The target is a bacterial HIT domain-containing protein.

Target sequence: MDCIFCKIIANEIPSTKVFDSERLIVIEDISAQAPTHLLVIPKKHYDSILDCDDDLFMTEAIAAARELSKKYKVDEKGFRLVINTNEEGGQTVFHLHMHIIGGRQLTGQMG

Starting antibody Fv, numbered sequentially along each chain: VH: QVQLVQSGAEVKKPGASVKVSCKASGWLLYLTFSHWVRQAPGQGLEWMGYINLYKDKTKYNEKFRGKATMTSDTSASTAYMELSSLRSDDTAVYYCARDLITGIVFGYWGQGTTVTVSS VL: DIVMTQSPSTLSASVGDRVTITCKASQDISDGLAWYQQKPGKAPKLLINDADWLQSGVPSRFSGSGSGTEFTLTISSLQPDDFATYFCQQLYSTPYTFGQGTKLEIK

Computed backbone of the complex, before any changes:
């Protein structure tokens, strides 16, 4: 089965790309769960964080998240970074991605 | 606009089996989980289970274990659910559904397949 | 299995009314609750995810609230298009059970 994020990275499926680097892209989530809902996606396919052997990806992902939090004006009021891993972690697409979620009150529930 | 297209209505006799298909189109082709939901006439909704189209693994509601078999042909982006040993109380509309990218919740639904089992 | 109990089972209301539908879970499900609208002969449509997050394209008159065991769906000013059956669903643990439904009828 083809990967949706690999297709987006290859420009075979449209997306709203808000950050693009050698190692990663950031897109807007098509089914946003908050006023700010971004997906930080490595250009190399890893099924999950368990398969990611590129330590620099997370460094660049966090840096991109900090920059984008200011652009989307969620830096002062707050945001959440989420990586879902496997079924009980809520992973529904098996290409590693980190959510940036903000722009509304988020609950204190962690699961 | 509708991207999950299910196979047509079926009328079966008790003891027969039926196989319902759910074909995704557009970007829905790339969503991983296919859920199945039953709605008996005039009744509520029941989650039957799912197939993970990426890993070809299933999880069943225990109520339907042995009754339902979920399979896929991921090269055609089609999920299947087969119901065996049909009885009249298997008469229902059967839906397929897909999650949002963000997590488990049924954001996309097929149009439903009516299965009628008449004695 | 987590039992989801909706109330009322049937609700009659007029255009312009504020209506509230309640869903109670048999155990704490955090905010793992969705609301769906279903019209006769149609598939359910997702309205609200995570108890309170309104989905794209759903009118702002719909809102959800609650956490733990008690949840509500509110329609602030009922419109003709809102007459349908509404279901809650918990997505906290399998089997992902639904409430029995609330039929909203025009008065």
């Amino acid at each position: 089965m083809d990967c949706i994020f690999c297709k987006i990275i290859a420009n075979e499926i449209p997306s709203t790309k808000v950050f693009d680097s050698e190692r990663l892209i950031v897109i807007e989530d098509i089914s946003a769960q908050a006023p700010t809902h971004l997906l930080v996606i490595p250009k190399k396919h890893y099924d999950s964080i368990l398969d990611c052997d590129d330590d620099l990806f997370m460094t660049e992902a966090i840096a991109a998240a900090r920059e984008l939090s200011k652009k989307y004006k969620v830096d002062e009021k707050g945001f959440r970074l989420v990586i879902n891993t496997n079924e009980e972690g809520g992973q529904t697409v098996f290409h590693l991605h980190m959510h940036i979620i903000g722009g509304r009150q988020l609950t204190g529930q962690m699961g | 606009q509708v991207q999950l297209v299910q196979s047509g209505a079926e009328v079966k006799k008790p003891g027969a089996s039926v196989k319902v298909s759910c074909k995704a189109s557009g970007w829905l082709l790339y969503l991983t989980f296919s859920h199945w939901v039953r709605q008996a006439p005039g009744q509520g909704l029941e989650w039957m289970g799912y197939i993970n189209l990426y890993k070809d693994k299933t999880k069943y509601n225990e109520k339907f274990r042995g009754k339902a078999t979920m399979t896929s042909d991921t090269s055609a982006s089609t999920a299947y659910m087969e119901l065996s040993s049909l009885r009249s109380d298997d008469t229902a509309v059967y839906y397929c559904a897909r999650d949002l990218i963000t997590g488990i919740v049924f954001g996309y639904w097929g149009q439903g397949t009516t299965v009628t089992v008449s004695s | 299995d987590i039992v989801m109990t909706q109330s009322p089972s049937t609700l009659s209301a007029s255009v312009g009314d504020r209506v509230t539908i309640t869903c109670k879970a048999s155990q704490d499900i955090s905010d793992g609750l969705a609301w769906y609208q279903q019209k006769p002969g149609k598939a359910p449509k997702l309205l609200i995810n995570d108890a309170d997050w309104l989905q794209s394209g759903v009118p702002s008159r719909f809102s959800g609230s609650g956490s733990g065991t008690e949840f509500t769906l509110t329609i602030s000013s009922l419109q003709p298009d809102d007459f349908a059956t509404y279901f809650c669903q918990q997505l906290y643990s399998t089997p992902y059970t639904f409430g029995q439904g609330t039929k909203l009828e025009i008065k």

All structures and binding outcomes here are computed predictions, not measurements.

## Heavy-chain 29 and 55

What happens when the starting design takes heavy-chain Leu29Ile and Lys55Tyr?

Prediction: The mutant ranks higher and becomes the current lead. Tyr55 lies against target Phe94, as the lysine does, and adds a hydrogen bond to target Asp47. Position 29 only grazes target Met1 with either side chain. The tyrosine is thus the likelier contributor, though the mutations are not tested separately. The gain comes despite lost light-chain contacts with target Gln33 and Arg104.

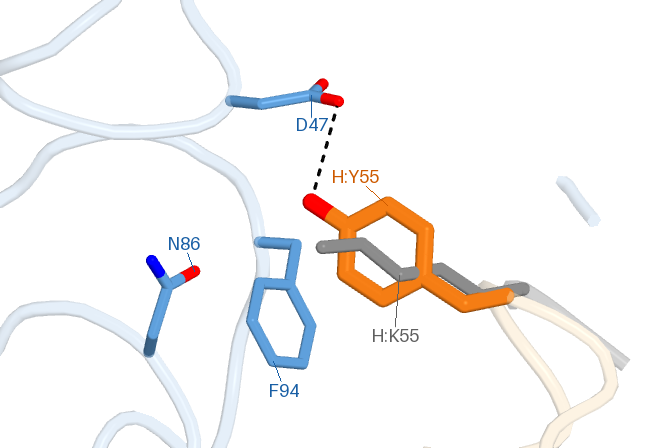
Heavy-chain Lys55Tyr, with the old side chain gray, the new one orange, and target Asp47, Asn86 and Phe94 blue. In every panel, a dashed line is a polar contact in that particular model; the description keeps to bonds found in a majority of the models.

## Heavy-chain 32 and 55, light-chain 30

How does the current lead respond to heavy-chain Thr32Tyr and Tyr55Asn with light-chain Ser30Asn?

Prediction: Predicted affinity is much lower. Asn55 gives up target Asp47 and Phe94. Tyr32 also leaves Phe94, and hydrogen-bonds to the target backbone at Asp2 instead of Thr92. Light-chain Asn30 gains a bond to the backbone of target Gly111, but the losses around Phe94 probably outweigh it.

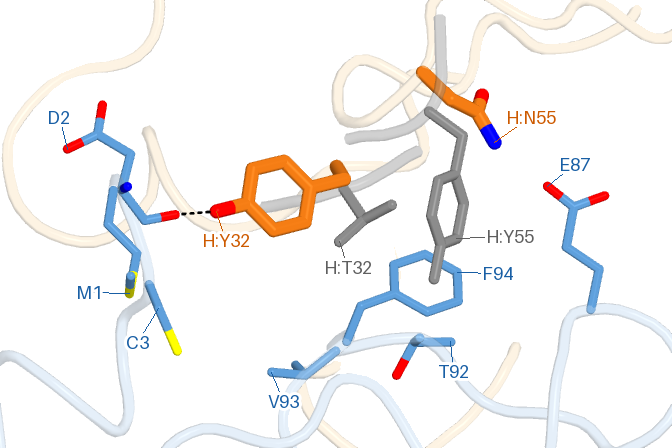
Heavy-chain Thr32Tyr and Tyr55Asn with target Asp2, Glu87, Thr92 and Phe94.

## Heavy-chain 101 and 103, light-chain 53

What should we expect from heavy-chain Ile101Leu and Gly103Met with light-chain Trp53Gln?

Prediction: The calculation favors this mutant, which becomes the current lead. Leu101 keeps the hydrogen bond from its backbone to target Thr92 and adds hydrophobic contact with target Ile4, Ile30 and Val93. Met103 supplies a side chain that rests against target Gln33. These gains plausibly offset the loss of the light-chain tryptophan's contacts along target Ala32 to Pro35, though no single mutation can take the credit.

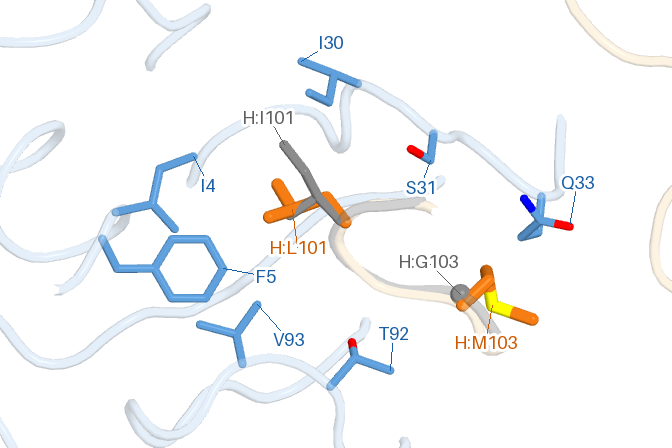
Heavy-chain Ile101Leu and Gly103Met with target Ile4, Ile30, Gln33, Thr92 and Val93.

## Heavy-chain 32, 54 and 104

Where does a mutant with heavy-chain Thr32Ile, Tyr54Trp and Ile104Asn rank?

Prediction: It ranks far lower. The complex cannot be modelled reliably, so we can only reason from the old contacts. Tyr54 hydrogen-bonds to target His45 and Asp47, Thr32 bonds to the backbone of target Thr92, and Ile104 touches target Gly90. Removing the hydroxyls at 32 and 54 while adding bulk may disrupt this fit.

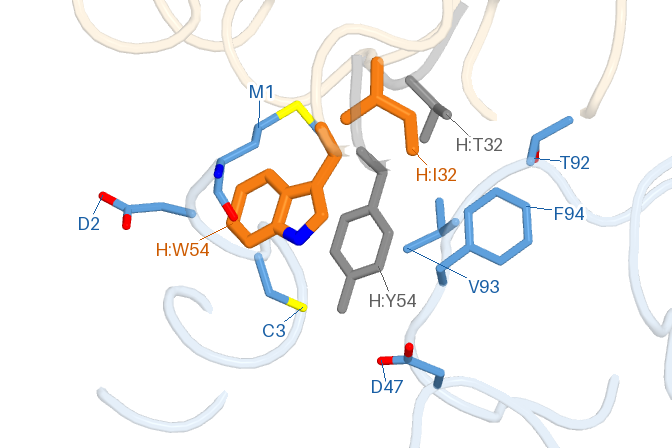
Heavy-chain Tyr54Trp and Thr32Ile, laid onto the earlier design's pose, with target Met1, Asp47, Thr92 and Phe94.

## Heavy-chain 101

What does the larger side chain of heavy-chain Leu101Trp do?

Prediction: It is predicted to be very harmful. The tryptophan keeps target Ile4 and Ile30, reaches Phe5, Ile8, Ile27 and Leu39, and hydrogen-bonds to target Asp29. It loses target Val93, and the salt bridge from heavy-chain Lys59 to target Glu87 disappears. The contacts alone do not explain so large a drop, but the bulky ring may crowd the pocket.

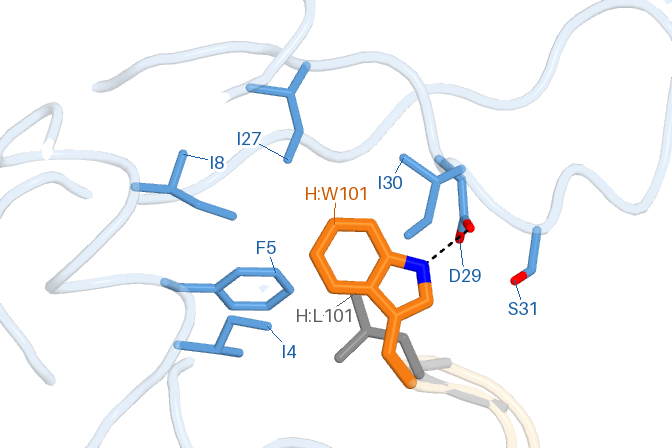
Heavy-chain Leu101Trp with target Ile4, Phe5, Ile8, Ile27, Asp29 and Ile30.

## Heavy-chain 27

Does exchanging aromatic rings through heavy-chain Trp27Tyr change the ranking?

Prediction: The mutant ranks about the same, and the current lead keeps its tryptophan. Either ring rests against target Ile30, which suggests that the smaller one provides enough nonpolar surface.

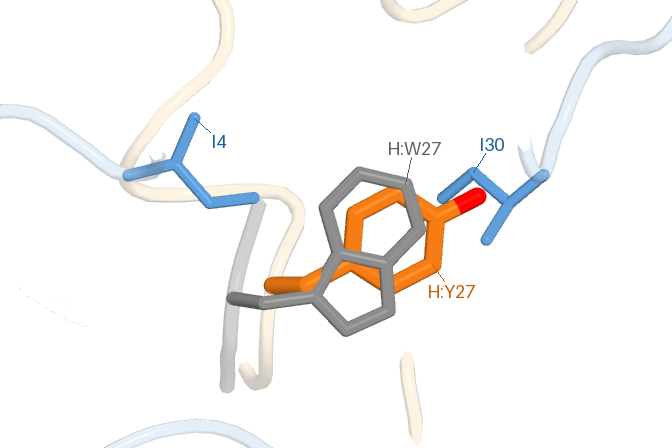
Heavy-chain Trp27Tyr with target Ile4 and Ile30.

## Heavy-chain 27, light-chain 53

What if heavy-chain Trp27Tyr comes together with light-chain Gln53Phe?

Prediction: Predicted affinity is essentially unchanged, and neither mutation is kept. Tyr27 again meets target Ile30. Phe53 replaces the glutamine's faint contacts with packing against target Gln33, Ala34 and Arg104, and light-chain Gln55 gains a hydrogen bond to target Gln33. Extra contact with this patch seems to count for little.

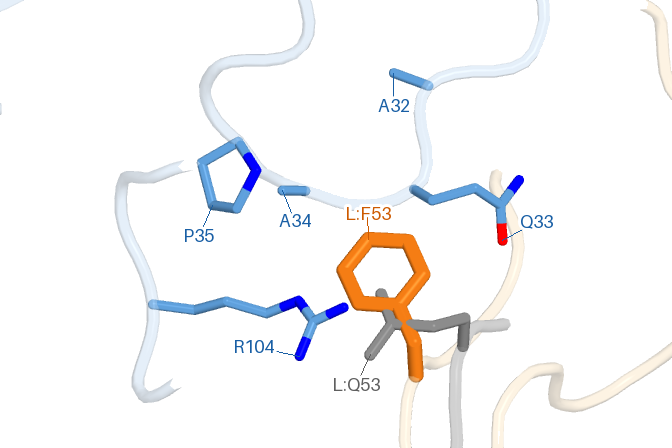
Light-chain Gln53Phe with target Gln33, Ala34 and Arg104.

## Heavy-chain 32, light-chain 94

How do heavy-chain Thr32Pro and light-chain Thr94Ser fare?

Prediction: The pair is predicted to be harmless, but brings no gain and is not kept. Pro32 loses the hydrogen bond to the backbone of target Thr92, yet sits against that residue and target Phe94, so compact packing may substitute for the bond. Light-chain Ser94 gives up only a marginal contact with target Glu87.

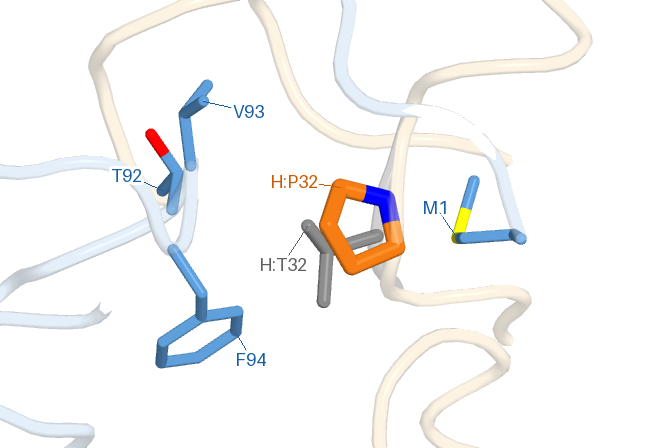
Heavy-chain Thr32Pro with target Thr92, Val93 and Phe94.

## Heavy-chain 101 and 102, light-chain 53

What follows from heavy-chain Leu101Asp and Thr102His with light-chain Gln53Tyr?

Prediction: The mutant is strongly disfavored by the calculation. Asp101 abandons target Ile4, Ile30 and Val93 and puts a negative charge near target Asp29. His102 retains a hydrogen bond to Asp29, and both it and light-chain Tyr53 add bonds to the target backbone. Charge repulsion and lost hydrophobic packing at 101 are the likeliest cause, although heavy-chain Lys59 also loses its salt bridge.

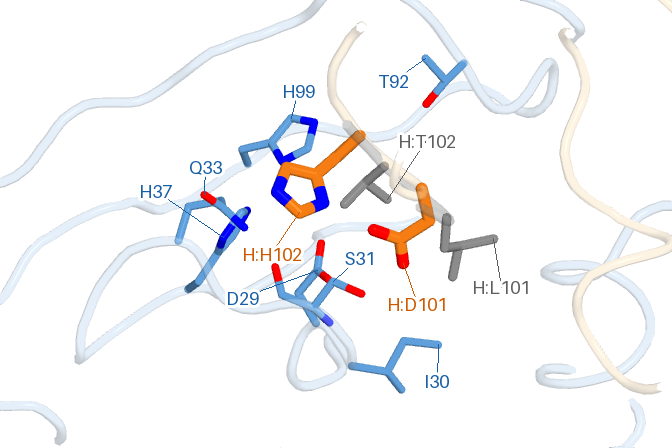
Heavy-chain Thr102His and Leu101Asp with target Asp29, Ile30, Ser31, His37 and His99.

## Heavy-chain 33, light-chain 30

Which way do heavy-chain Phe33Pro and light-chain Ser30Met move the design?

Prediction: Predicted affinity falls sharply. Phe33 lies against target Thr92 and Phe94, whereas proline makes no consistent contact. Other heavy-chain residues also lose contacts with target Phe94, Asp47 and Asp29, perhaps because proline reshapes its loop. Light-chain Met30 fits more closely against target Gln109 and Gly111, so suspicion falls mainly on the proline.

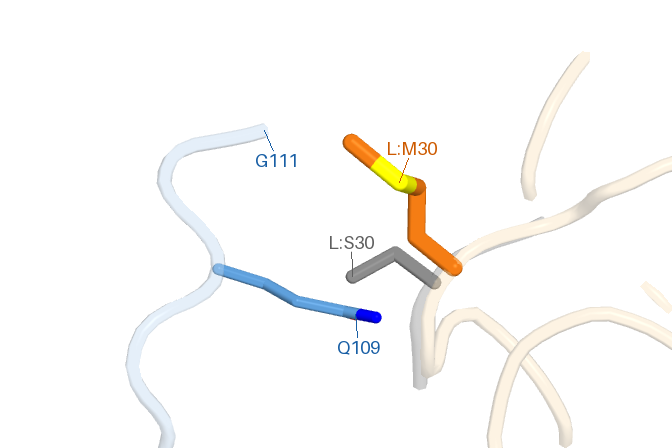
Light-chain Ser30Met with target Gln109 and Gly111.

## Glycine at heavy-chain 100

What is the effect of removing a side chain with heavy-chain Leu100Gly?

Prediction: The mutant ranks lower. Leucine rests against target Ser31, while glycine only brushes target Thr92. Heavy-chain Met103 picks up contacts with both, apparently without making up the difference. The leucine may contribute by filling space and by limiting the loop's flexibility.

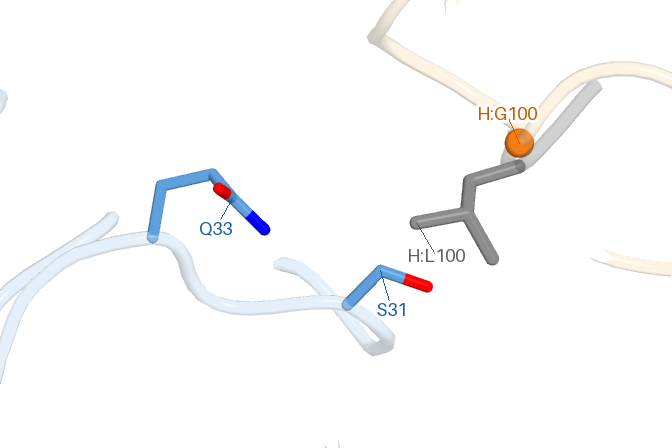
Heavy-chain Leu100Gly with target Ser31 and Gln33.

## Position 50 in both chains

How much do heavy-chain Tyr50Gln and light-chain Asp50Glu matter?

Prediction: The calculation shows no clear preference, so the current lead stays. Heavy-chain Gln50 loses the tyrosine's hydrogen bond and packing with target Glu87, while either light-chain acid only skims target Gln33. The tyrosine's interaction with Glu87 appears dispensable here.

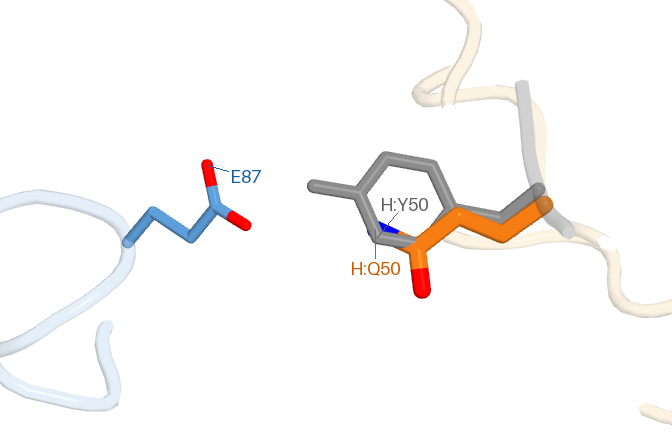
Heavy-chain Tyr50Gln with target Glu87.

## Heavy-chain 31, 55 and 101

What comes of combining heavy-chain Leu31Pro, Tyr55Phe and Leu101Phe?

Prediction: The mutant ranks about level with the current lead and is not adopted. Phe55 keeps target Phe94 but has no hydroxyl to bond with target Asp47. Phe101 keeps target Ile4 and Ile30 and trades Val93 for Phe5 and Asp29. Position 31 remains peripheral, though neighbouring Thr32 loses its hydrogen bond. Gains and losses may cancel, or each may be small.

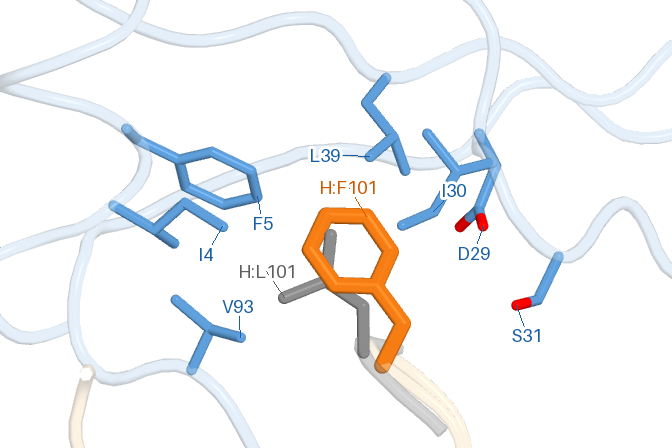
Heavy-chain Leu101Phe with target Ile4, Phe5, Asp29, Ile30 and Val93.

## Heavy-chain 99

What happens when heavy-chain Asp99Asn turns an acid into an amide?

Prediction: The mutation is predicted to be helpful, and this mutant becomes the current lead. The aspartate has no persistent target contact, and the asparagine only just reaches target Thr92, while heavy-chain Tyr50 loses its packing against target Glu87. The contacts do not explain the gain. One possibility is that a neutral group costs less to shield from water.

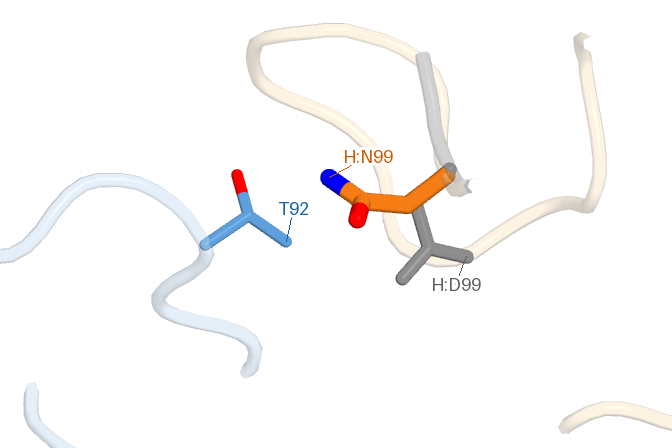
Heavy-chain Asp99Asn with target Thr92.

## Heavy-chain 31, 32 and 100

With Asn99 in place, how do heavy-chain Leu31Phe, Thr32Ser and Leu100Thr rank?

Prediction: Together they rank far lower. Ser32 preserves the threonine's contacts with target Thr92 and Phe94, and Phe31 hardly engages the target. Thr100 keeps only a trace of the contact with target Ser31, and heavy-chain Ile104 loses its packing against target Thr92. Position 100 is a plausible cause, but may not account for the whole drop.

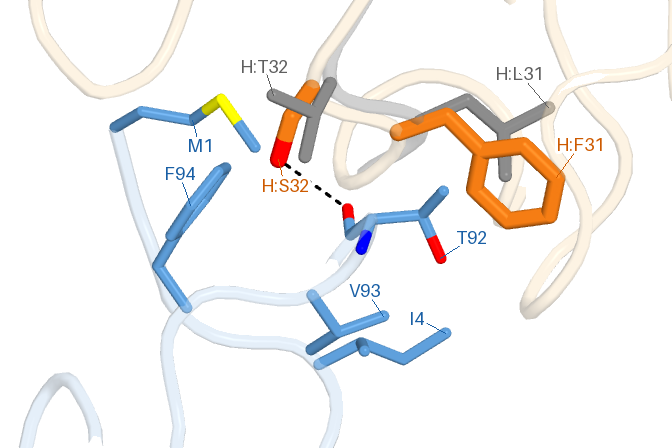
Heavy-chain Thr32Ser and Leu31Phe with target Met1, Ile4, Thr92 and Phe94.

## Histidine at heavy-chain 100

What does heavy-chain Leu100His do on its own?

Prediction: Predicted affinity is lower, and the current lead keeps its leucine. Despite its size, histidine makes only glancing contact with target Ser31 and Thr92. Taken with the glycine and threonine mutants, this suggests that leucine's shape and nonpolar surface suit the space beside Ser31.

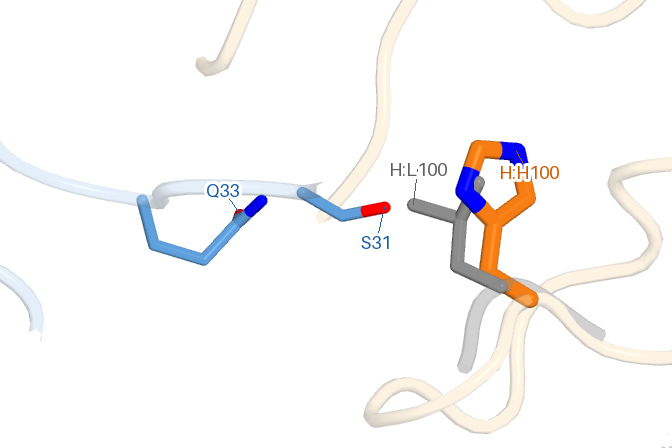
Heavy-chain Leu100His with target Ser31 and Gln33.

## What the target wants

The best design overall carries heavy-chain Leu29Ile, Lys55Tyr, Asp99Asn, Ile101Leu and Gly103Met with light-chain Trp53Gln. Its predicted affinity is far higher than the starting design's, and its interface is modelled with confidence.

Final sequence: VH: QVQLVQSGAEVKKPGASVKVSCKASGWLIYLTFSHWVRQAPGQGLEWMGYINLYYDKTKYNEKFRGKATMTSDTSASTAYMELSSLRSDDTAVYYCARNLLTMIVFGYWGQGTTVTVSS VL: DIVMTQSPSTLSASVGDRVTITCKASQDISDGLAWYQQKPGKAPKLLINDADQLQSGVPSRFSGSGSGTEFTLTISSLQPDDFATYFCQQLYSTPYTFGQGTKLEIK

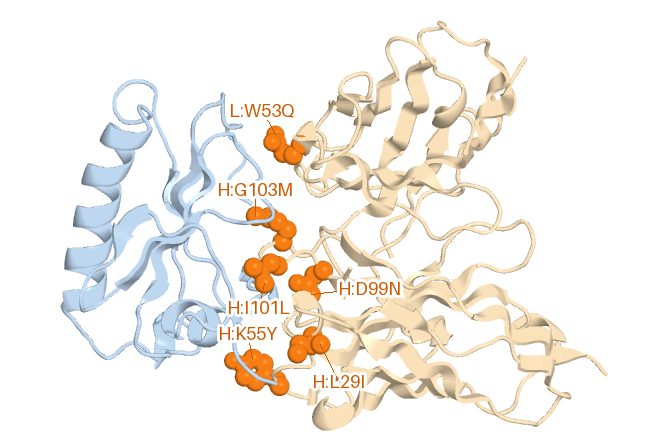
The whole final complex, with the target pale blue, the binder pale orange and side chains that differ from the start as orange spheres.

The predictions favor an interface carried mainly by the heavy chain. Around target Phe94, they favor aromatic rings at heavy-chain 33, 54 and 55, with the tyrosines at 54 and 55 also bonding to target Asp47. Threonine suits heavy-chain 32, and proline is tolerated.

In the heavy chain's third loop, they favor neutral asparagine at 99, leucine at 100 against target Ser31, and a moderately sized hydrophobic residue at 101 against target Ile4, Ile30 and Val93. Beside these, heavy-chain Thr102 bonds to target Asp29, and heavy-chain Met103 covers target Gln33. Heavy-chain 27 and 50 and light-chain 53 appear more forgiving.

The calculation disfavors tryptophan at heavy-chain 101 and glycine or histidine at heavy-chain 100. Less certainly, because the mutations come in groups, it disfavors an acid beside target Asp29 and the removal of rings around target Phe94. Additional contacts alone do not reliably raise predicted affinity against this target.